# Fitting a minibinder to the helical surface of MogR

A surface that mixes carboxylates with exposed hydrocarbon makes competing demands on a partner, which must complement the charges while covering the nonpolar patches. A helical face of MogR, the motility gene repressor of Listeria monocytogenes, posed this problem for a 71-residue minibinder.

Target: MPKSEIRKLLQEIKKQVDNPGNSSTTEIKKMASEAGIDEQTAEEIYHLLTEFYQAVEEHGGIEKYMHSNISWLKIELELLSACYQIAILEDMKVLDISEMLSLNDLRIFPKTPSQLQNTYYKLKKELIQVEDIPKNKPGRKRKTQKNTKKEKTNIFGKVVPALEHHHHHH

Starting binder: MSEAEERAREILRRAARRGDLEEGYEEVRRLLLEVDDARAARRVFRLLVAVIVPPPPELKAFRREVWARGR

Here is the predicted structure of the unmutated complex.
């Protein structure tokens, strides 16, 4: 049952980040307590989200960022990790937190639920195995046949955050 | 990336390769007790949560302890 309380907390944090002139720190603390989340964790999310939105503004604002060549900002990945940590420790389903954070609900991230979930799993894999997957587009790219066997020090990235309609199969 | 985060990643990678995540978990917990930098400690804790699935029940109480010390 913590799903609705966690949603209320995240919604309030976003509201305060969007409107920083209010001194509603008390409300965030109250909602964190009701959700069973320590105040310092809630405060961390507030600060990470603030840093993320500031980085988006430095890239020209949300519309320009969404249409840019950048898939993920480093601060955005840190915020993603912090949000999923809450969900995991509160025994919340990954699909539920992914939907909640996404464009389909609270719009904390300008991403779909699948983009959030796939990227979190990639961060997890990066911890265990290291690799880089360059982005590419379908069509006459390079003749990569000789280079595609580059050791597989990689894992993936293969799921390009399908910004543009991609064929899915490499 | 801090030294603590690099050390934690190394511990967890080794544990994952060997299939011995219980030892990796305990090593990272001990590391967290030594990290003074709050931001680094929080990053290490998030790595631990990402790797240990399902998290043991005491991990939430340990989060509170980590956040308190990092001040």
């Amino acid at each position: 049952m913590p799903k609705s309380e966690i949603r209320k907390l995240l919604q309030e944090i976003k509201k305060q980040v969007d409107n920083p002139g209010n001194s509603s720190t008390t409300e965030i603390k109250k909602m964190a307590s009701e959700a069973g989340i320590d105040e310092q964790t809630a405060e961390e999310i507030y600060h990470l989200l603030t840093e993320f939105y500031q980085a988006v503004e430095e890239h020209g604002g949300i519309e320009k960022y969404m249409h840019s060549n950048i898939s993920w900002l480093k601060i955005e990945l840190e915020l993603l990790s912090a949000c999923y940590q809450i969900a995991i420790l509160e025994d919340m389903k990954v699909l539920d937190i992914s939907e909640m954070l996404s464009l389909n609900d609270l719009r904390i991230f300008p991403k779909t639920p699948s983009q959030l979930q796939n990227t979190y799993y990639k961060l997890k894999k990066e911890l265990i195995q290291v690799e880089d997957i360059p982005k590419n587009k379908p069509g006459r790219k390079r003749k990569t046949q000789k280079n595609t066997k580059k050791e597989k020090t990689n894992i993936f990235g293969k799921v390009v955050p399908a910004l543009e309609h991609h064929h899915h199969h490499h | 990336m801090s030294e603590a985060e690099e050390r934690a990643r190394e511990i967890l990678r080794r544990a994952a390769r060997r299939g011995d995540l219980e030892e990796g978990y305990e090593e990272v917990r001990r590391l967290l007790l030594e990290v003074d930098d709050a931001r680094a400690a929080r990053r290490v804790f998030r790595l631990l949560v990402a790797v240990i699935v399902p998290p043991p029940p005491e991990l939430k109480a340990f989060r509170r302890e980590v956040w308190a010390r990092g001040r």

All structures were computed, and every outcome rests on a predicted interface rather than a measurement. Each variant was made from, and compared with, the reference, meaning the best design up to that point. Replacements always refer to the binder.

## Leu12Gly + Ala16Val

Leu12Gly + Ala16Val appeared to impair predicted binding severely. In helix 1, Leu12 had made no steady target contact and Ala16 had only grazed target Ile128. The variant had no reliable placement. Glycine may have destabilized the helix, or valine crowded it, but the two were not separated.

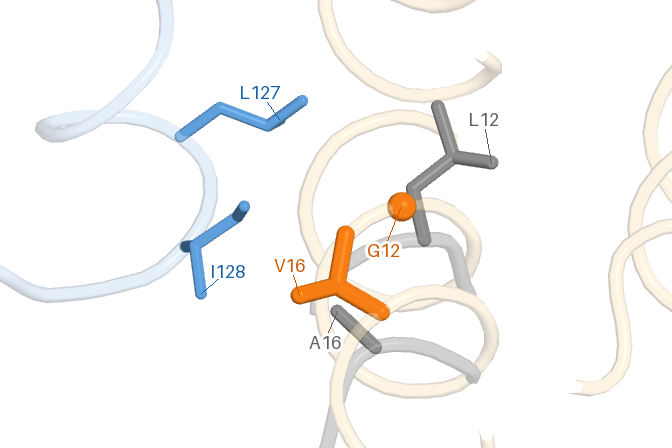
Ala16Val and Leu12Gly overlaid on the reference pose near target Leu127 and Ile128, with old side chains gray, new ones orange and target residues blue. In every panel, a dashed line is a polar contact in that particular model; the discussion ignores those that don't recur across predictions.

## Arg9Ala + Leu12Phe + Val49Ile

Predicted binding by this variant trailed far behind that of the reference. Arg9 had rested on target Leu127, Leu12 lay off the interface, and Val49 in helix 3 had fitted against target Gln85, Ile88 and Leu89. No dependable complex emerged to show whether lost contact or added bulk was responsible.

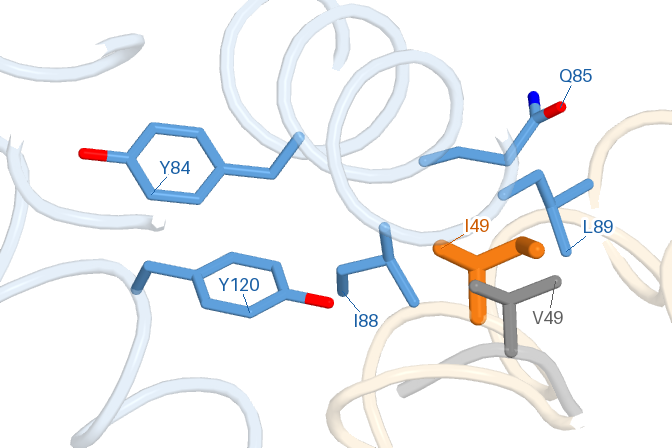
Val49Ile overlaid on the reference pose, with target Gln85, Ile88 and Leu89.

## Leu47Met + Ala50Met

When these helix 3 replacements were introduced, modelled binding improved. The pose shifted, and Met47 kept the leucine's contact with target Leu127. Whereas Ala50 had scarcely reached target Tyr120 and Lys124, Met50 lay against both and against Leu123. A long, flexible, nonpolar chain plausibly filled space that alanine left empty, although neither replacement was tested alone. This variant became the reference.

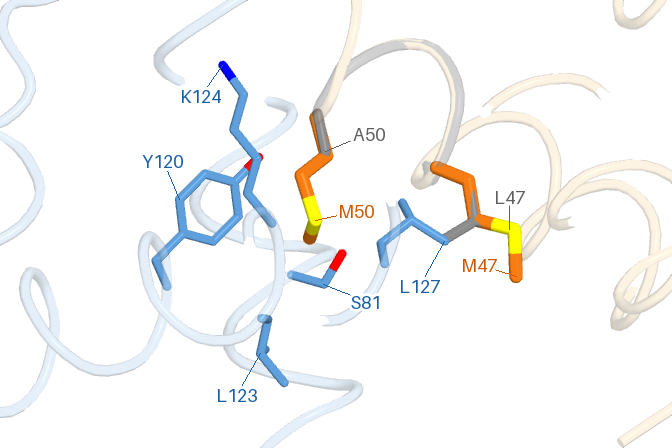
Ala50Met and Leu47Met near target Tyr120, Leu123, Lys124 and Leu127, with the old binder overlaid on the new pose.

## Tyr25Val + Arg63Tyr

Following Tyr25Val + Arg63Tyr, the binder was expected to hold the target less tightly. Valine in helix 2 lost the tyrosine's contact with target Phe156. In helix 4, Arg63 had formed a salt bridge with target Asp38 and hydrogen bonds to Thr41 and Gln85; Tyr63 hydrogen-bonded to Asp38 and touched Leu89. The pose moved, and binder Lys60 gained a bridge to target Asp91 while binder Arg39 lost its bridges to Glu51 and Glu78. Poorer charge pairing overall may have contributed.

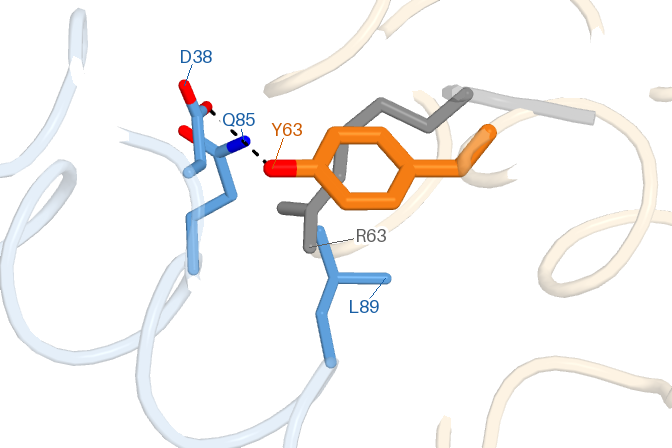
Arg63Tyr near target Asp38, Gln85 and Leu89, with the old binder overlaid on the new pose.

## Arg46Tyr + Met50Gln

For this variant, modelled binding deteriorated sharply. Arg46 in helix 3 had paired with target Glu44 and Glu78; in a shifted pose, Tyr46 hydrogen-bonded to Asp38 and met Gln85 and Leu89. Gln50 retained target Tyr120 and Lys124 but lost Leu123, perhaps because an amide suited that leucine poorly. Binder Arg39 again lost its salt bridges.

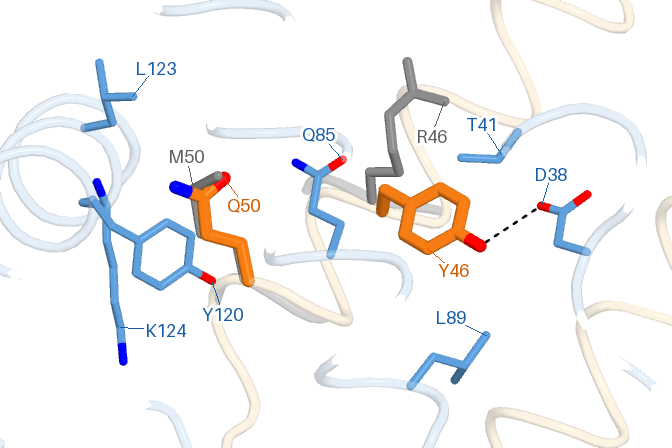
Arg46Tyr and Met50Gln near target Asp38, Gln85, Leu89, Tyr120 and Lys124, with the old binder overlaid on the new pose.

## Arg42Lys + Arg46Lys + Glu58Lys

Computationally, this variant bound far less favorably than the reference and found no well-defined pose. Arg42 in helix 3 had lain against target Glu44, Arg46 had bridged Glu44 and Glu78, and Glu58 in helix 4 had no steady target contact. Added positive charge was evidently not enough, even facing an acidic surface.

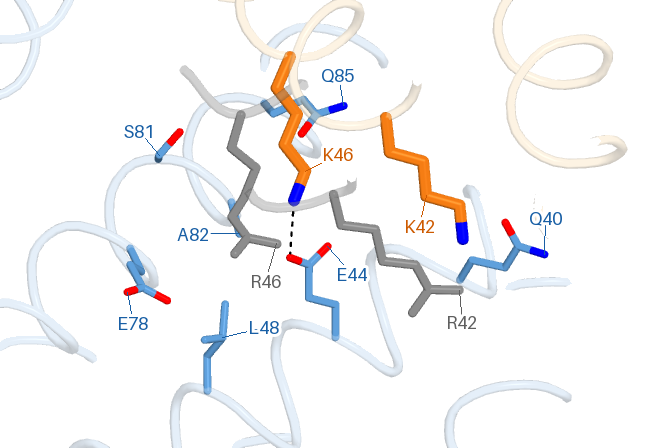
Arg46Lys and Arg42Lys near target Glu44, Glu78, Ser81 and Ala82.

## Glu10Arg

Glu10Arg appeared to have little effect on predicted binding. Although the pose shifted, neither side chain at this helix 1 position engaged the target steadily, so the reversed charge presumably lacked a partner. The reference was retained.

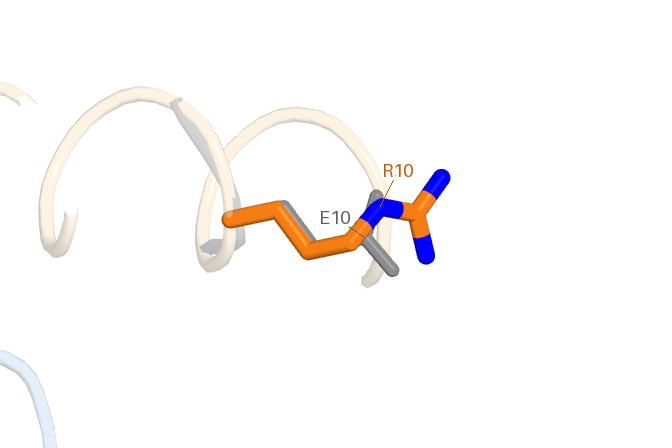
Glu10Arg, with the old binder overlaid on the new pose and no target residue close enough to draw.

## Arg9Val + Phe62Leu + Trp67Phe

Predicted binding by this variant surpassed that of the reference. Val9 preserved the contact with target Leu127 without bringing a charge to it, and position 62 in helix 4 stayed off the interface. Further along that helix, Trp67 had touched target Gln40, whereas Phe67 also reached Thr41 and Glu44. The smaller ring may have seated better, but credit belonged to the set, which was carried forward.

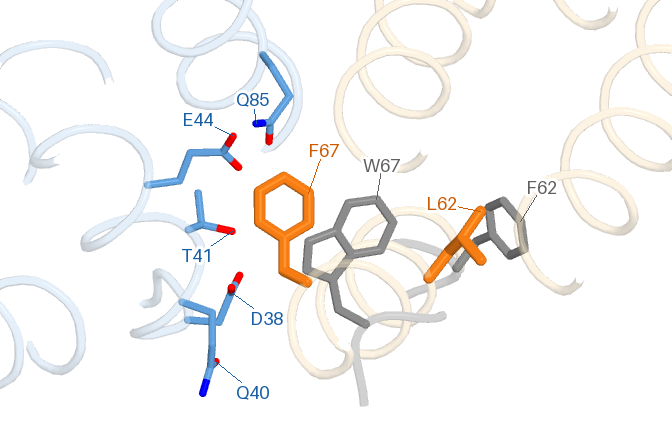
Trp67Phe and Phe62Leu near target Gln40, Thr41 and Glu44.

## Arg46Tyr

When Arg46Tyr was introduced alone, computed binding improved. Tyrosine gave up the salt bridges to target Glu44 and Glu78, kept contact with Ser81 and Ala82, and added Gln85. Binder Arg71 now paired with Glu44 and binder Ala16 met target Ile128, while binder Phe45 lost Gln85. The ring probably covered the small serine and alanine well while other arginines served the carboxylates. Its earlier setback might therefore have reflected Met50Gln or the different background. This variant became the reference.

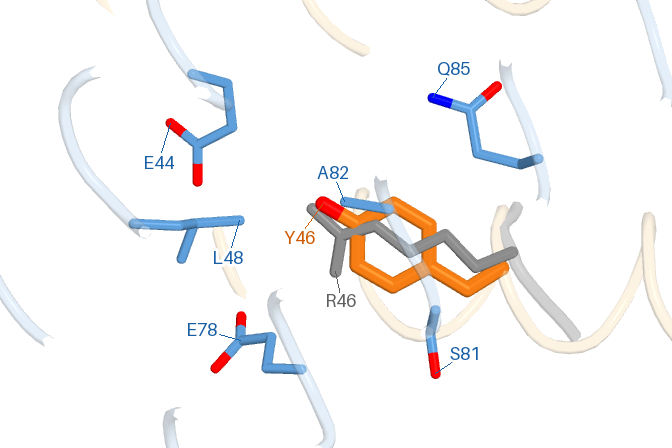
Arg46Tyr near target Glu44, Glu78, Ser81, Ala82 and Gln85.

## Arg17Leu

Following Arg17Leu, the binder was expected to bind about as tightly as the reference. Neither residue at this helix 1 position made steady target contact, leaving leucine nothing obvious to cover. It was not kept.

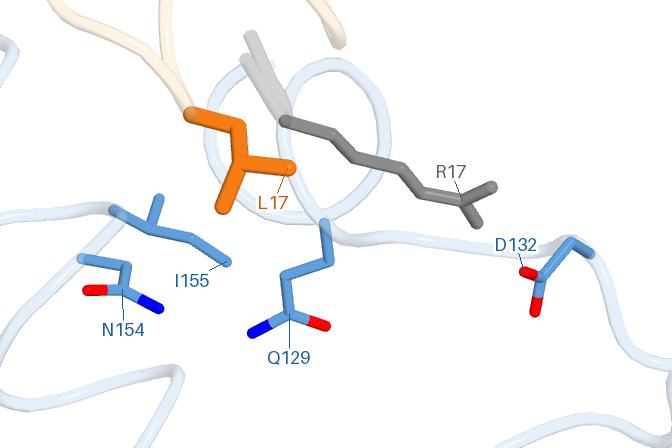
Arg17Leu with target Gln129, Asp132, Asn154 and Ile155.

## Arg17Gln + Pro54Ala + Pro55Glu

For this variant, predicted binding deteriorated greatly, and its placement became uncertain. Arg17 and Pro54 had lacked steady target contacts, but Pro55, in the loop after helix 3, had rested on target Ile88. Since position 17 had tolerated leucine, suspicion fell on the loop: removing prolines could have loosened it, and glutamate was a poor chemical match for isoleucine.

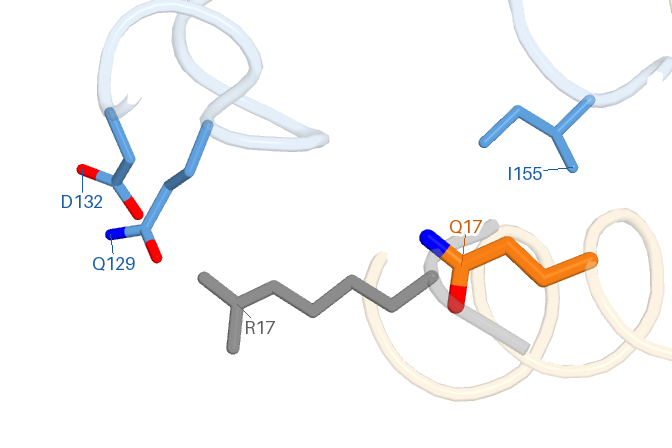
Arg17Gln overlaid on the reference pose, with target Gln129, Asp132 and Ile155.

## Phe67Gln + Ala68Tyr + Arg71Val

Computationally, this variant bound much less favorably than the reference. Gln67 exchanged the ring's packing on target Gln40, Thr41 and Glu44 for contact with Asp38 and a backbone hydrogen bond to Gln40. Position 68 went from brushing target Gln40 to brushing Glu39, and the terminal Val71 lost the arginine's contacts with Glu44 and His47. The pose shifted, separating binder Val9 from target Leu127 and binder Arg39 from its glutamates. The ring may have helped hold the whole binder in register.

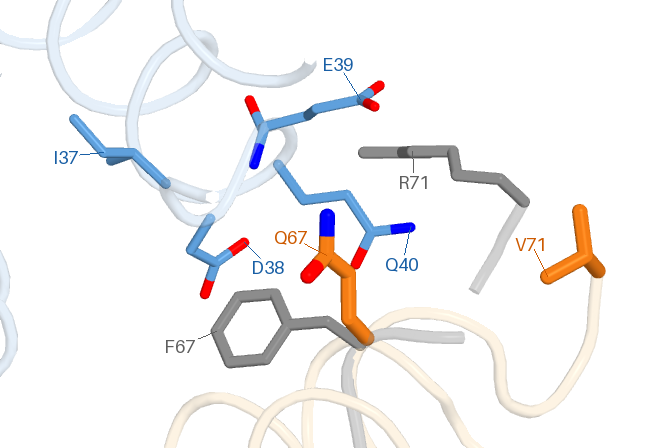
Phe67Gln and Arg71Val near target Asp38, Glu39 and Gln40, with the old binder overlaid on the new pose.

## Val9Met

Val9Met appeared to leave predicted binding essentially unchanged. Both side chains lay against target Leu127, suggesting that extra length offered no advantage. Valine was retained.

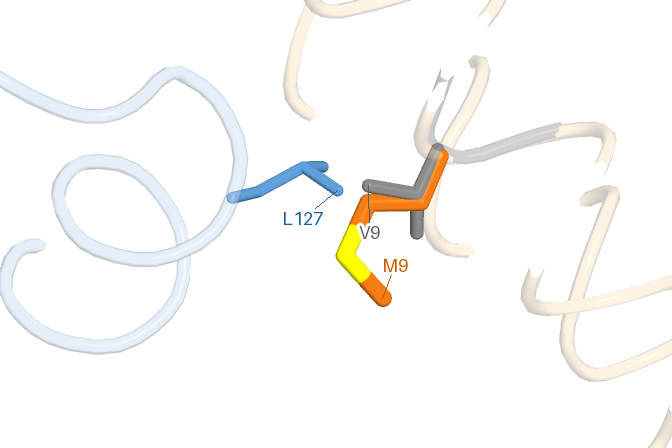
Val9Met beside target Leu127.

## Lys60Phe + Phe67Leu + Ala68Leu

Modelled binding by this helix 4 variant fell far short of the reference, with no trustworthy pose. Lys60 had both packed against target Leu89 and paired with Glu90, a dual role unavailable to phenylalanine. The ring covering target Gln40, Thr41 and Glu44 was also removed, and the marginal Ala68 enlarged. Any of these could have contributed.

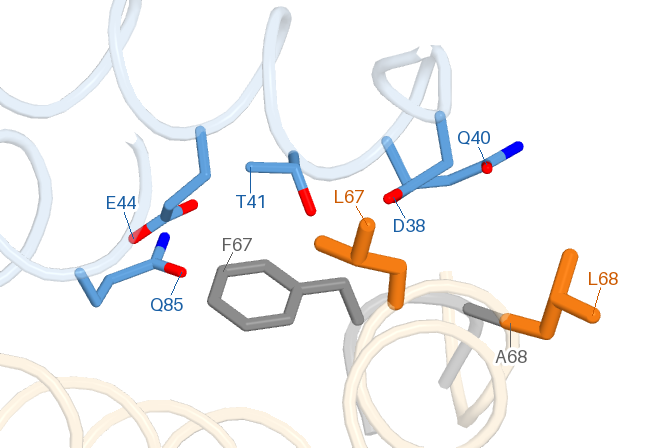
Phe67Leu and Ala68Leu overlaid on the reference pose, with target Gln40, Thr41 and Glu44.

## Arg71Gln

When Arg71Gln was introduced, predicted binding held steady. Glutamine lost the salt bridge to target Glu44 and the contact with His47. An ion pair at a chain end may be worth little, especially as binder Arg42 also paired with Glu44. The reference stood.

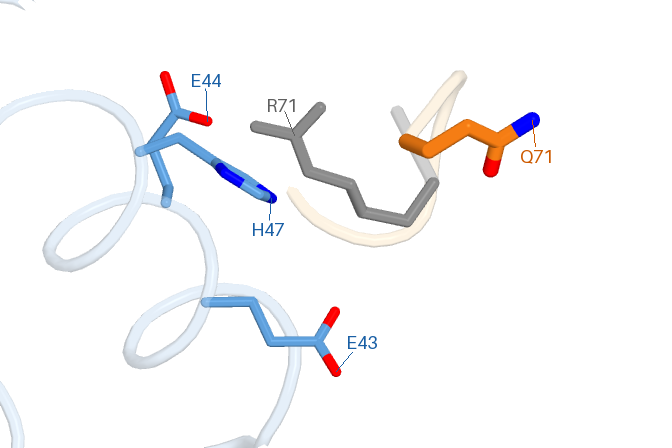
Arg71Gln near target Glu43, Glu44 and His47.

## Arg42Lys

Following Arg42Lys, the binder was expected to bind about as well as the reference. Lysine still lay against target Glu44, but without the salt bridge. This tolerance hinted that the earlier lysine variant had suffered from its other replacements, though the background differed. Arginine was retained.

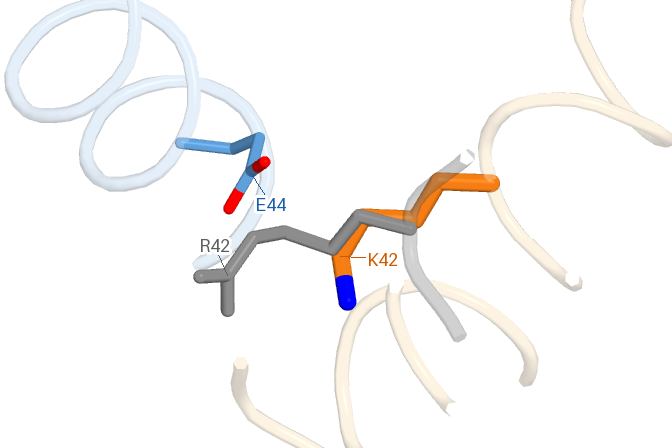
Arg42Lys beside target Glu44.

## Val9Asp + Pro54Ile

For this variant, predicted binding deteriorated severely, leaving no credible pose. Val9 had packed against target Leu127, and Pro54 had no steady target contact. Aspartate would have put a carboxylate near both that leucine and target Glu126, while isoleucine might have altered the loop. The effects could not be disentangled.

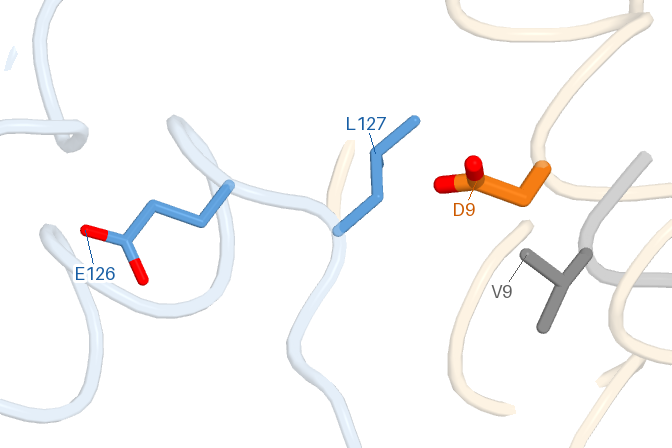
Val9Asp overlaid on the reference pose, with target Glu126 and Leu127.

## The final design and the preferences of MogR

The best design carried Arg9Val + Arg46Tyr + Leu47Met + Ala50Met + Phe62Leu + Trp67Phe. It was predicted to bind far better than the starting binder, with a confidently modelled interface.

Final binder: MSEAEERAVEILRRAARRGDLEEGYEEVRRLLLEVDDARAARRVFYMLVMVIVPPPPELKALRREVFARGR

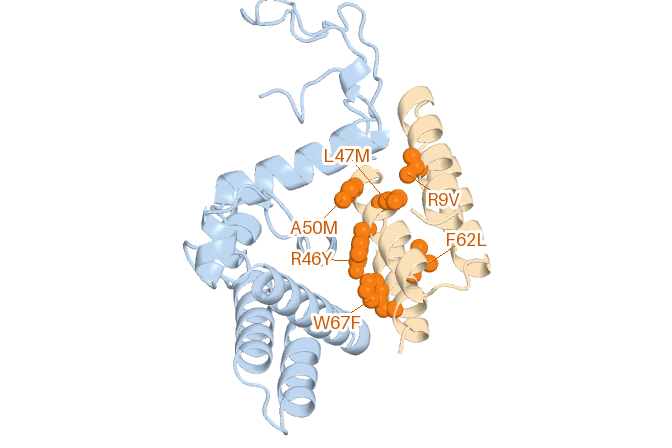
The final complex, with the target pale blue, the binder pale orange and side chains that differ from the start as orange spheres.

The predictions favored nonpolar coverage of two patches. Binder Val9, Met47, Met50 and Val51 gathered around target Leu127, with Met50 extending to Tyr120, Leu123 and Lys124. Binder Phe45, Val49, Pro55 and Leu59 covered the patch formed by target Ile88 and Leu89. Aromatic rings were favored at position 46, over target Ser81, Ala82 and Gln85, and at position 67, over Gln40, Thr41 and Glu44.

Long basic side chains complemented these contacts: binder Arg39 and Arg43 at target Glu78, Arg39 also at Glu51, Lys60 and Arg63 at Glu90, and Arg63 also at Asp38. Binder Arg13 hydrogen-bonded to the backbone of target Glu126 and Leu127. The salt bridges from positions 42 and 71 were individually dispensable, and positions 10 and 17 tolerated change.

The models argued against aspartate at position 9, glutamine at 50, and replacing Leu12, the prolines at 54 and 55, Lys60, Arg63 or the ring at 67. Each of those cautions came from combined replacements and so remained an inference.